# A nanobody against an ABC transporter C-terminal domain-containing protein

The target was an ABC transporter C-terminal domain-containing protein from Auritidibacter ignavus, possibly just one domain of it. Its site was a helical surface where leucines and a tryptophan lay among acidic side chains. The binder was a 113-residue nanobody with the usual three binding loops, CDR1 to CDR3.

Target sequence: MAERPAVGNIWPTLADLGSIERKLEKLNTELTELEEKMVAHDQTDFEGLADLTAQVSGLREEIDTKESRWLELLDAVES

Starting nanobody: QVQLQESGGGLVQPGGSLRLSCAASGTISRLLRAGWYRQAPGKERELVASIFRGGSPTYAESVEGRFTISRDNVKNTLYLQMNSLKPEDTAMYYCRDEVRGSWGQGTQVTVSS

The two are predicted to dock like this:
């Protein structure tokens, strides 16, 4: 289990905030590209579309998790 | 909590332009992912444009090439530049914080000859 910085030192938290913001932008770009791929995909290829749908769902879950972490980091910085 | 206040709406002729602003305030006013939505009478609210803090915008097909979303991260303000306006752009326009799910009160845009 990784140790976190002591309470009152916000420098590692600010670095984490920047890092997660960059990751979220990258994940959103990947999600957009994947959604565009689904639109262009052969709509009669049900197995292929199901696979793409699962990938979209996984990306959305990862984004949701990281957005929750982003909110935690913001709260720590503002408190 | 974040509070969102839109401004810049009004009455404009077809082909005209308007610039909408959305000021974020409150205890935590930092925006990560934010966007503009619109709702015309009798229709469902729809996404118009969205943008990440790093500047990666997306647009609805109906407005692409005519509208530009932007933001000022120092002021925590979101903008929508609306050019070549058409009567079908008439709607109440809402700002949204996409992460926290907060909405502004809206600003009316009316495009009429």
């Amino acid at each position: 289990m990784a140790e976190r910085p002591a309470v009152g030192n916000i420098w590692p938290t600010l670095a984490d905030l920047g890092s997660i913001e960059r990751k979220l932008e990258k994940l959103n770009t990947e999600l957009t590209e994947l959604e565009e791929k689904m639109v262009a995909h052969d709509q009669t290829d049900f197995e292929g579309l199901a696979d793409l749908t699962a990938q979209v769902s996984g990306l959305r879950e990862e984004i949701d998790t990281k957005e929750s972490r982003w909110l935690e980091l913001l709260d720590a910085v503002e408190s | 909590q974040v509070q969102l206040q839109e401004s810049g709406g009004g009455l404009v002729q077809p082909g005209g332009s308007l610039r909408l602003s959305c000021a974020a305030s409150g205890t935590i006013s930092r925006l990560l992912r934010a966007g503009w939505y619109r709702q015309a009478p009798g229709k469902e609210r729809e996404l118009v444009a969205s943008i990440f803090r790093g500047g990666s915008p997306t647009y609805a097909e109906s407005v692409e090439g005519r509208f530009t979303i932007s933001r000022d991260n120092v002021k925590n303000t979101l903008y929508l530049q609306m050019n070549s306006l058409k009567p079908e752009d008439t709607a109440m326009y809402y700002c949204r914080d996409e992460v926290r799910g907060s909405w502004g009160q809206g600003t009316q845009v009316t495009v009429s000859s």

Residues are numbered sequentially along each chain, without an antibody numbering scheme. All structures and binding effects here were predicted by computation and are not experimental findings. Each step made replacements in the nanobody's running best and was compared with it.

## The three loops on the helical face

The first step put leucine in place of Ser56 and isoleucine in place of Val99. Predicted binding was essentially unchanged, and the starting design stayed the running best. Leu56, like the serine, hydrogen-bonded to the target's Glu25, using its backbone. Ile99 covered the same target residues as valine (Glu67, Trp70 and Leu71), so the extra bulk reached nothing new.

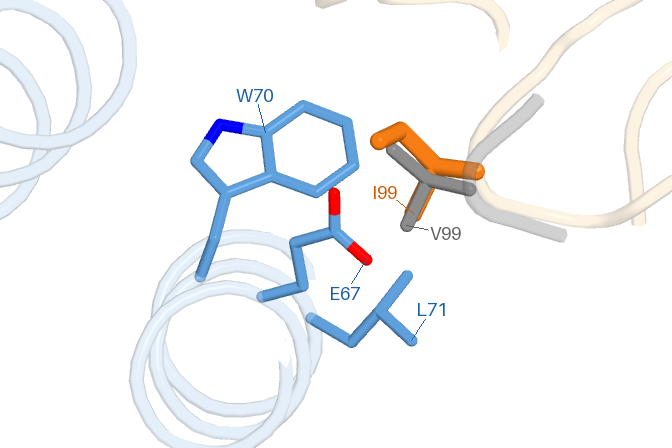
Isoleucine in place of Val99 beside Glu67, Trp70 and Leu71, with the old side chain gray, the new one orange and target residues blue. Here and below, any dashes link polar atoms that lie close in one sampled model; only those that persist from model to model count as bonds in the text.

Methionine in place of Arg33, with serine in place of Gly54, made the modelled interaction much weaker. Arg33 had formed a salt bridge with the target's Glu67, while Gly54 only grazed Glu25. The variant could not be placed reliably. Losing the charge pair was a plausible cause, though the serine may also have mattered.

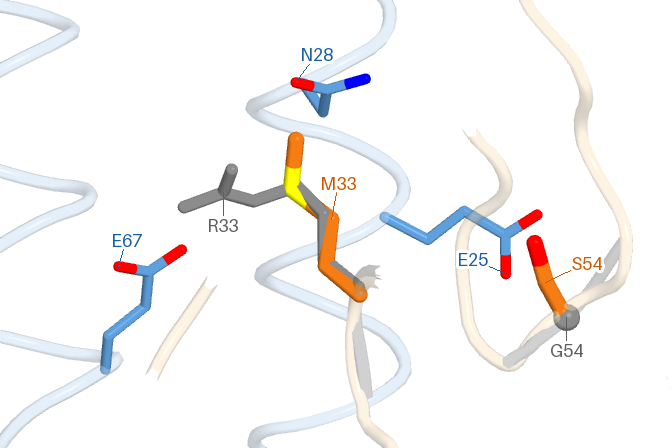
Methionine in place of Arg33 and serine in place of Gly54, overlaid on the earlier pose near target Glu25, Asn28 and Glu67.

## CDR1 and its neighbours

With lysine in place of Arg30, predicted binding was reduced. Arginine had paired with the target's Glu21 while lying against Leu17, Trp70 and Leu74. Lysine kept the charge but lacked the broad, flat guanidinium group, which may have mattered in this arrangement. Its own placement was uncertain.

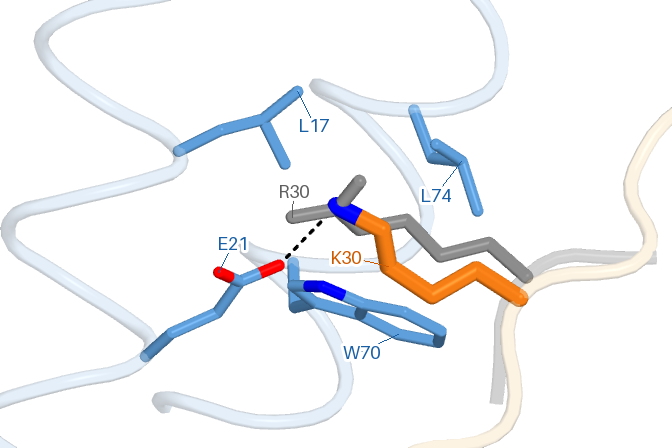
Lysine in place of Arg30, with target Leu17, Glu21, Trp70 and Leu74.

Next came isoleucine in place of Leu32 and histidine in place of Arg53, and the modelled interaction got weaker. Leu32 had nestled against the target's Glu21, Leu24 and Trp70, whereas Arg53 only brushed Glu21. No dependable pose emerged. Isoleucine's branching near the backbone may have fitted poorly, or the acidic surface may have favored arginine's charge.

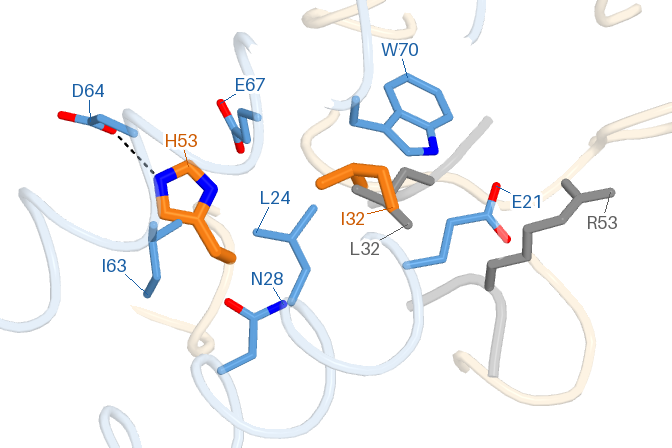
Isoleucine in place of Leu32 and histidine in place of Arg53, with target residues including Glu21, Leu24 and Trp70.

Aspartate in place of Thr27 and leucine in place of Phe52 greatly reduced predicted binding. Phe52 had rested on the target's Leu24, Glu25 and Asn28, and Thr27 had just reached Glu78. The pair removed an aromatic face and put a negative charge near a glutamate. Either could explain why the pose became uncertain.

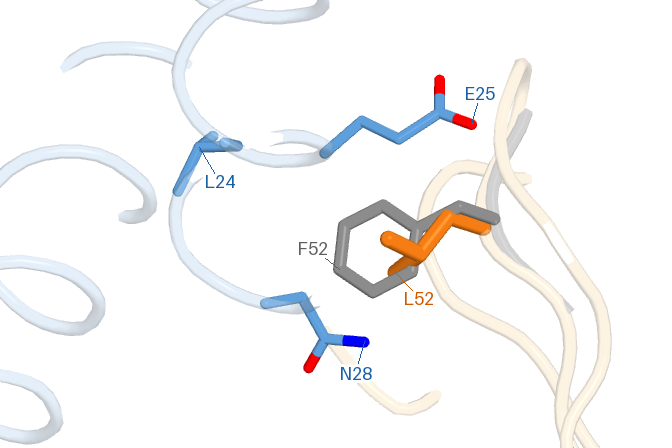
Leucine in place of Phe52, overlaid on the earlier pose with target Leu24, Glu25 and Asn28.

The following step tried leucine in place of Ile28 and tryptophan in place of Leu32. The modelled interaction got far weaker. Ile28 had leaned on the target's Leu74 and Glu78, but the variant's contacts could not be trusted. A bulky indole may have crowded the space Leu32 had filled beside the target's Trp70.

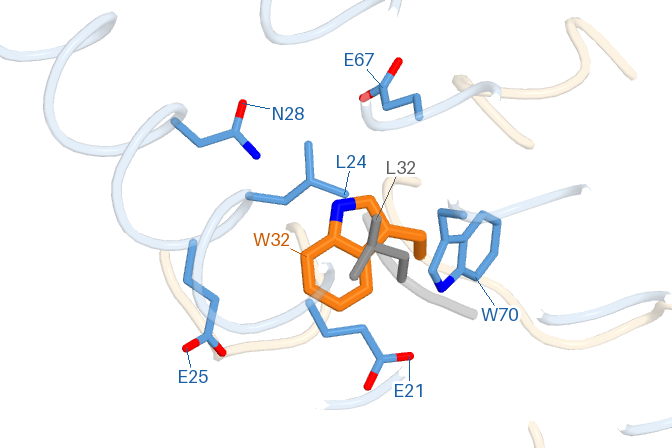
Tryptophan in place of Leu32, with target residues including Glu21, Leu24 and Trp70.

Phenylalanine in place of Ile28, together with isoleucine in place of Leu32, reduced predicted binding sharply. Both side chains stayed hydrophobic, yet no reliable pose was found. Isoleucine at 32 had now appeared in two weakened variants, suggesting that shape mattered there, although it was never tested alone.

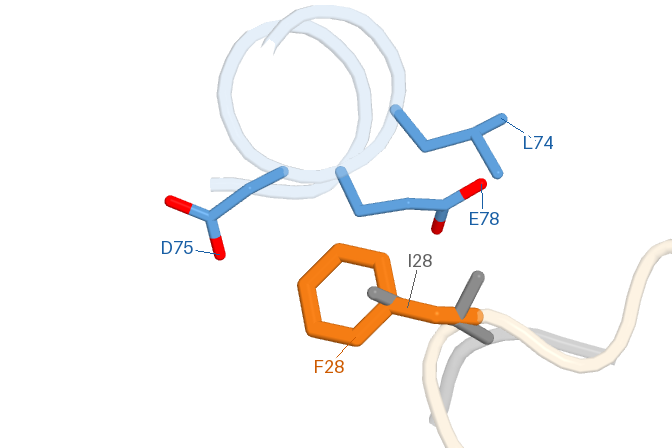
Phenylalanine in place of Ile28, overlaid on the earlier pose with target Leu74, Asp75 and Glu78.

With tryptophan in place of Arg30 and arginine in place of Leu32, the modelled interaction became much weaker. Tryptophan could not reproduce the salt bridge to the target's Glu21, and arginine brought a charge to the nonpolar patch at Leu24 and Trp70. These remained possible explanations, since the variant had no convincing placement.

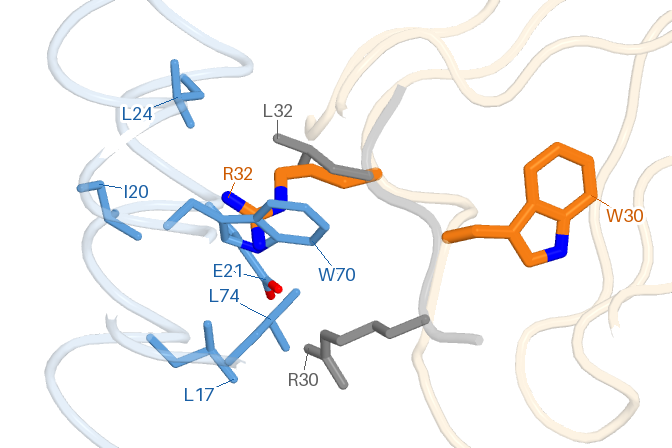
Tryptophan in place of Arg30 and arginine in place of Leu32, overlaid on the earlier pose near target Glu21, Leu24 and Trp70.

## Nanobody position 28 and the target's Leu74

Asparagine in place of Ile28 improved predicted binding, and this variant became the running best. The new side chain still touched the target's Leu74 and also hydrogen-bonded to its backbone, while the contact with Glu78 disappeared. The nanobody's Arg100 gained contact with the target's Trp70. This position apparently benefited from combining packing with a well-placed polar group.

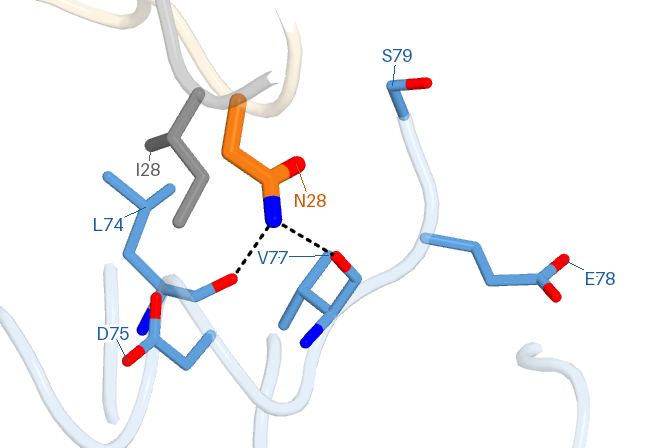
Asparagine in place of Ile28, with target residues including Leu74, Asp75 and Glu78.

Tyrosine in place of the nanobody's Asn28, along with threonine in place of Arg53, made the modelled interaction stronger, and both were carried forward. Tyr28 spread across the target's Leu14, Leu17, Trp70 and Leu74 and hydrogen-bonded to Glu21. Thr53 met the target's Glu25 and made a backbone hydrogen bond with its Asn28.

The pose shifted too. Arg30 left the target's Trp70 and Leu74, Phe52 left its Leu24, and Gly54 gained hydrogen bonds with its Thr29. Tyrosine seemed to take over the nonpolar surface Arg30 had covered, but neither replacement could be credited alone.

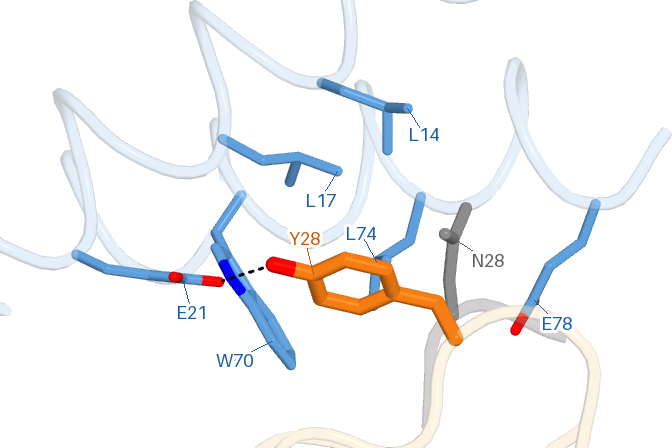
Tyrosine in place of Asn28, with the old binder overlaid on the new pose near target Leu14, Leu17, Glu21, Trp70 and Leu74.

## CDR2 and the CDR1 residues beside it

Threonine in place of Leu32 and arginine in place of Thr53 greatly weakened the modelled interaction. The nanobody adopted a different pose. Its Thr32 touched the target's Glu78, where leucine had touched Glu21 and Trp70, and Arg53 left the Glu25 region to pair with Asp75. The new salt bridge evidently did not compensate for the lost arrangement.

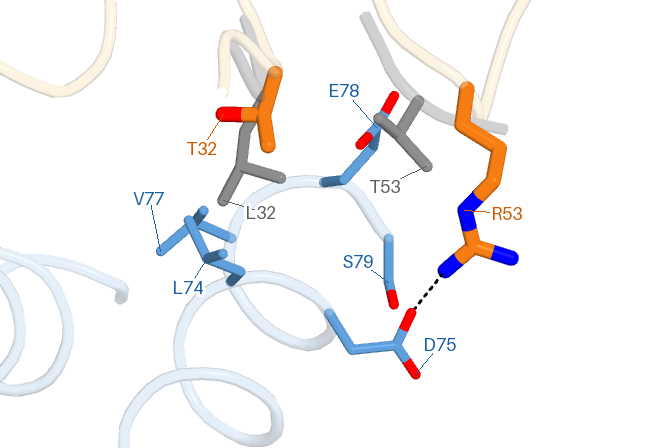
Threonine in place of Leu32 and arginine in place of Thr53, with the old binder overlaid on the new pose near target Asp75 and Glu78.

When threonine in place of Leu32 was combined with tyrosine in place of Phe52, predicted binding was heavily reduced. Phe52 had been touching the target's Asn28, but the variant's pose was unresolved. Suspicion fell on the replacement shared with the previous step, since small, polar threonine would cover the target's Trp70 less well than leucine.

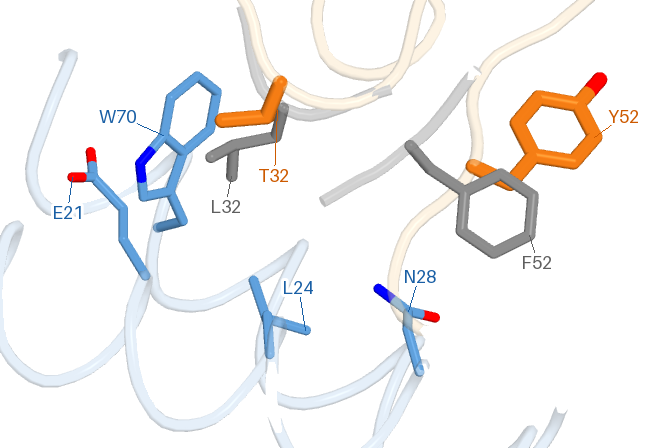
Threonine in place of Leu32 and tyrosine in place of Phe52, overlaid on the earlier pose near target Glu21, Asn28 and Trp70.

Lysine in place of Arg30 with tyrosine in place of Phe52 improved predicted binding, giving a new running best. Lys30 touched the target's Glu21 without arginine's salt bridge, and Tyr52 kept the contact with its Asn28. Thr53 moved from the target's Glu25 to Leu24, and hydrogen bonding with its Thr29 passed from Gly54 to Gly55.

These contacts did not clearly explain the gain. Lysine may have been tolerable this time because position 30 no longer covered the target's Trp70 and Leu74.

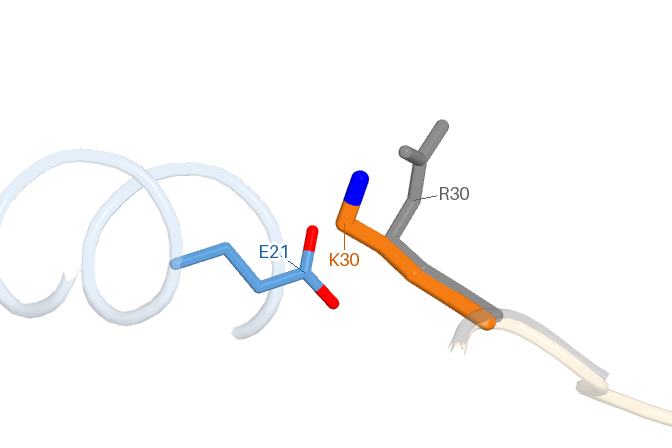
Lysine in place of Arg30, beside target Glu21.

Threonine in place of Leu32 and arginine in place of Thr53 were then tried on this background, and the modelled interaction got far weaker. Leu32 had been against the target's Glu21 and Trp70, and Thr53 against Leu24. The variant could not be positioned with any certainty. Threonine at 32 had now accompanied a large loss with either partner.

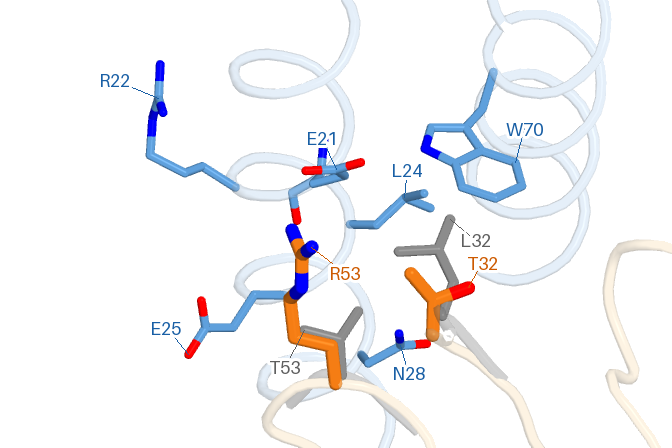
Threonine in place of Leu32 and arginine in place of Thr53, overlaid on the earlier pose near target Glu21, Leu24, Glu25 and Trp70.

Arginine in place of Thr53, paired with alanine in place of Pro57, strengthened the modelled interaction, and both entered the running best. Arg53 formed a salt bridge with the target's Glu25 and kept the backbone hydrogen bond with its Asn28. Ala57 only skimmed Arg60, though removing proline may have let the loop adjust.

Elsewhere, Arg33 gained a salt bridge with the target's Asp64, Tyr52 reached its Leu31, and Leu32 traded Glu21 for Glu67. Thr27 and Tyr28 lost touch with the target's Glu78 and Leu17, respectively. Arginine was therefore acceptable at 53 here, which pointed further toward threonine at 32 in the earlier losses.

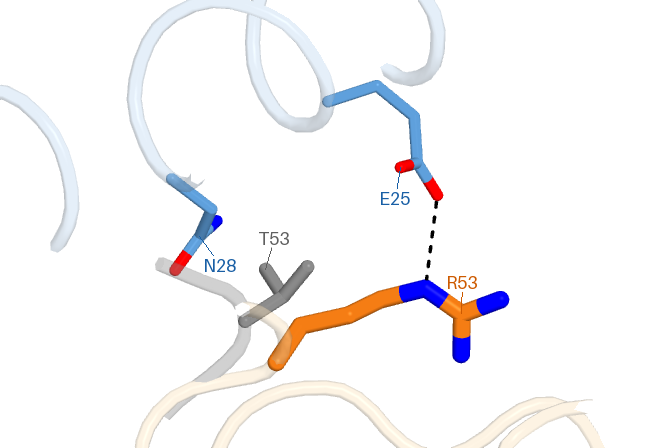
Arginine in place of Thr53, with the old binder overlaid on the new pose near target Glu25 and Asn28.

## The tyrosines and the surface around the target's Trp70

Histidine in place of Tyr28 and aspartate in place of Thr58 left predicted binding about the same, so neither was kept. His28 retained the target's Leu74 but lost Trp70, and hydrogen-bonded to Glu78 instead of Glu21. Asp58 formed a salt bridge with the target's Arg60, which threonine had scarcely reached. A gain and a loss may have cancelled, or both replacements may have been neutral.

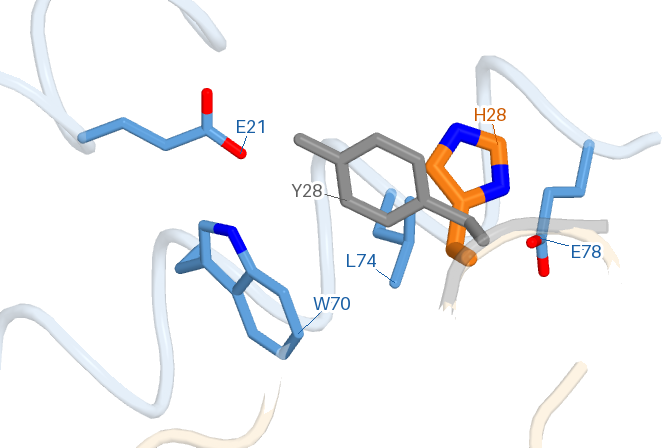
Histidine in place of Tyr28, with target Glu21, Trp70, Leu74 and Glu78.

With tryptophan in place of Tyr28, the modelled interaction got weaker. The indole touched the target's Leu17 and Leu74 but lost both the Trp70 contact and the hydrogen bond to Glu21. A larger ring apparently could not make up for tyrosine's fit and its hydroxyl.

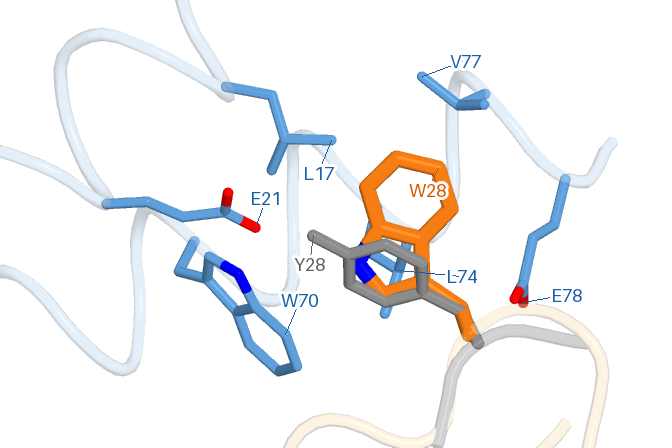
Tryptophan in place of Tyr28, with target residues including Leu17, Glu21, Trp70 and Leu74.

Asparagine in place of Tyr52 reduced predicted binding drastically. By now the tyrosine lay against the target's Leu31, Arg60 and Ile63 and hydrogen-bonded to Asp64. Asparagine made no consistent contact, and the nanobody took a different pose. This single replacement suggested that the ring helped anchor CDR2, a job a short polar side chain could not do.

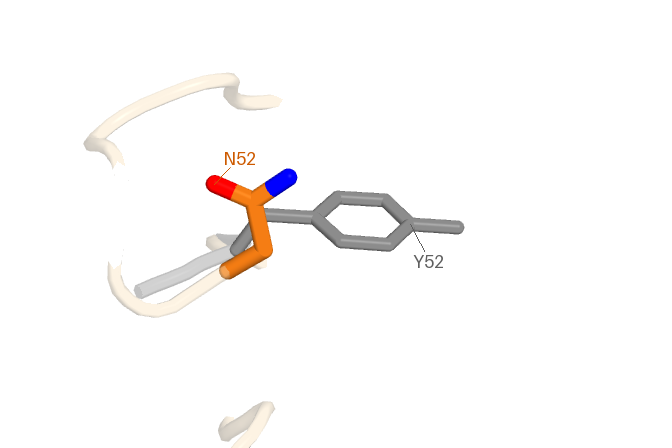
Asparagine in place of Tyr52, with the old binder overlaid on the new pose.

Alanine in place of both Leu32 and Val99 weakened the modelled interaction. Ala32 kept only the target's Glu67 and Ala99 only its Leu71, so both lost Trp70. Tyr28 also lost that contact and its hydrogen bond to Glu21, and Arg33 lost its salt bridge to Glu67. Lys30 reached the target's Trp70, but the smaller side chains seemed to have loosened the surrounding fit.

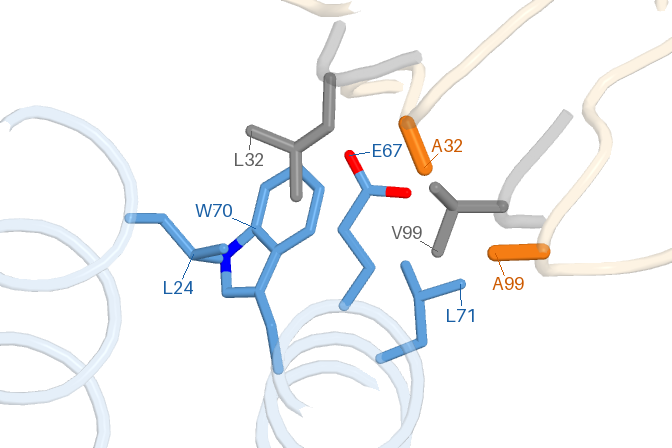
Alanine in place of Leu32 and Val99, with target Leu24, Glu67, Trp70 and Leu71.

## The whole interface

The best design overall came from the step that paired Arg53 with Ala57. It differed from the start by Tyr28, Lys30, Tyr52 and Ala57, with position 53 back to arginine. Its predicted binding was greatly improved, and its interface was modelled with confidence.

Final nanobody: QVQLQESGGGLVQPGGSLRLSCAASGTYSKLLRAGWYRQAPGKERELVASIYRGGSATYAESVEGRFTISRDNVKNTLYLQMNSLKPEDTAMYYCRDEVRGSWGQGTQVTVSS

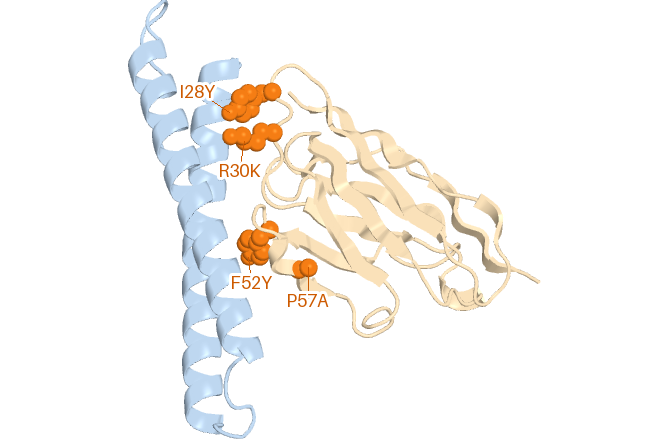
The final complex, with the target pale blue, the binder pale orange and side chains that differ from the start as orange spheres.

The predictions favored a nonpolar cover over the target's Trp70, formed by the nanobody's Tyr28, Leu32 and Val99. Position 32 did best as leucine, since every variant changing it lost ground, although always alongside another replacement. Position 99 suited valine and appeared to tolerate isoleucine.

They also favored side chains that both packed and hydrogen-bonded. Tyr28 linked the target's Trp70 and Leu74 with Glu21, and Tyr52 linked its Leu31 and Ile63 with Asp64. Around these, positive charges met the acidic surface: Lys30 paired with Glu21 in the final model, Arg33 with Asp64 and Glu67, and Arg53 with Glu25.

The changes to avoid, by these predictions, were tryptophan at 28, a short polar residue at 52 and, less certainly, any departure from Leu32 or loss of the charge at 33. Lysine at 30 was favored only in the later design, after the pose had shifted and together with Tyr52.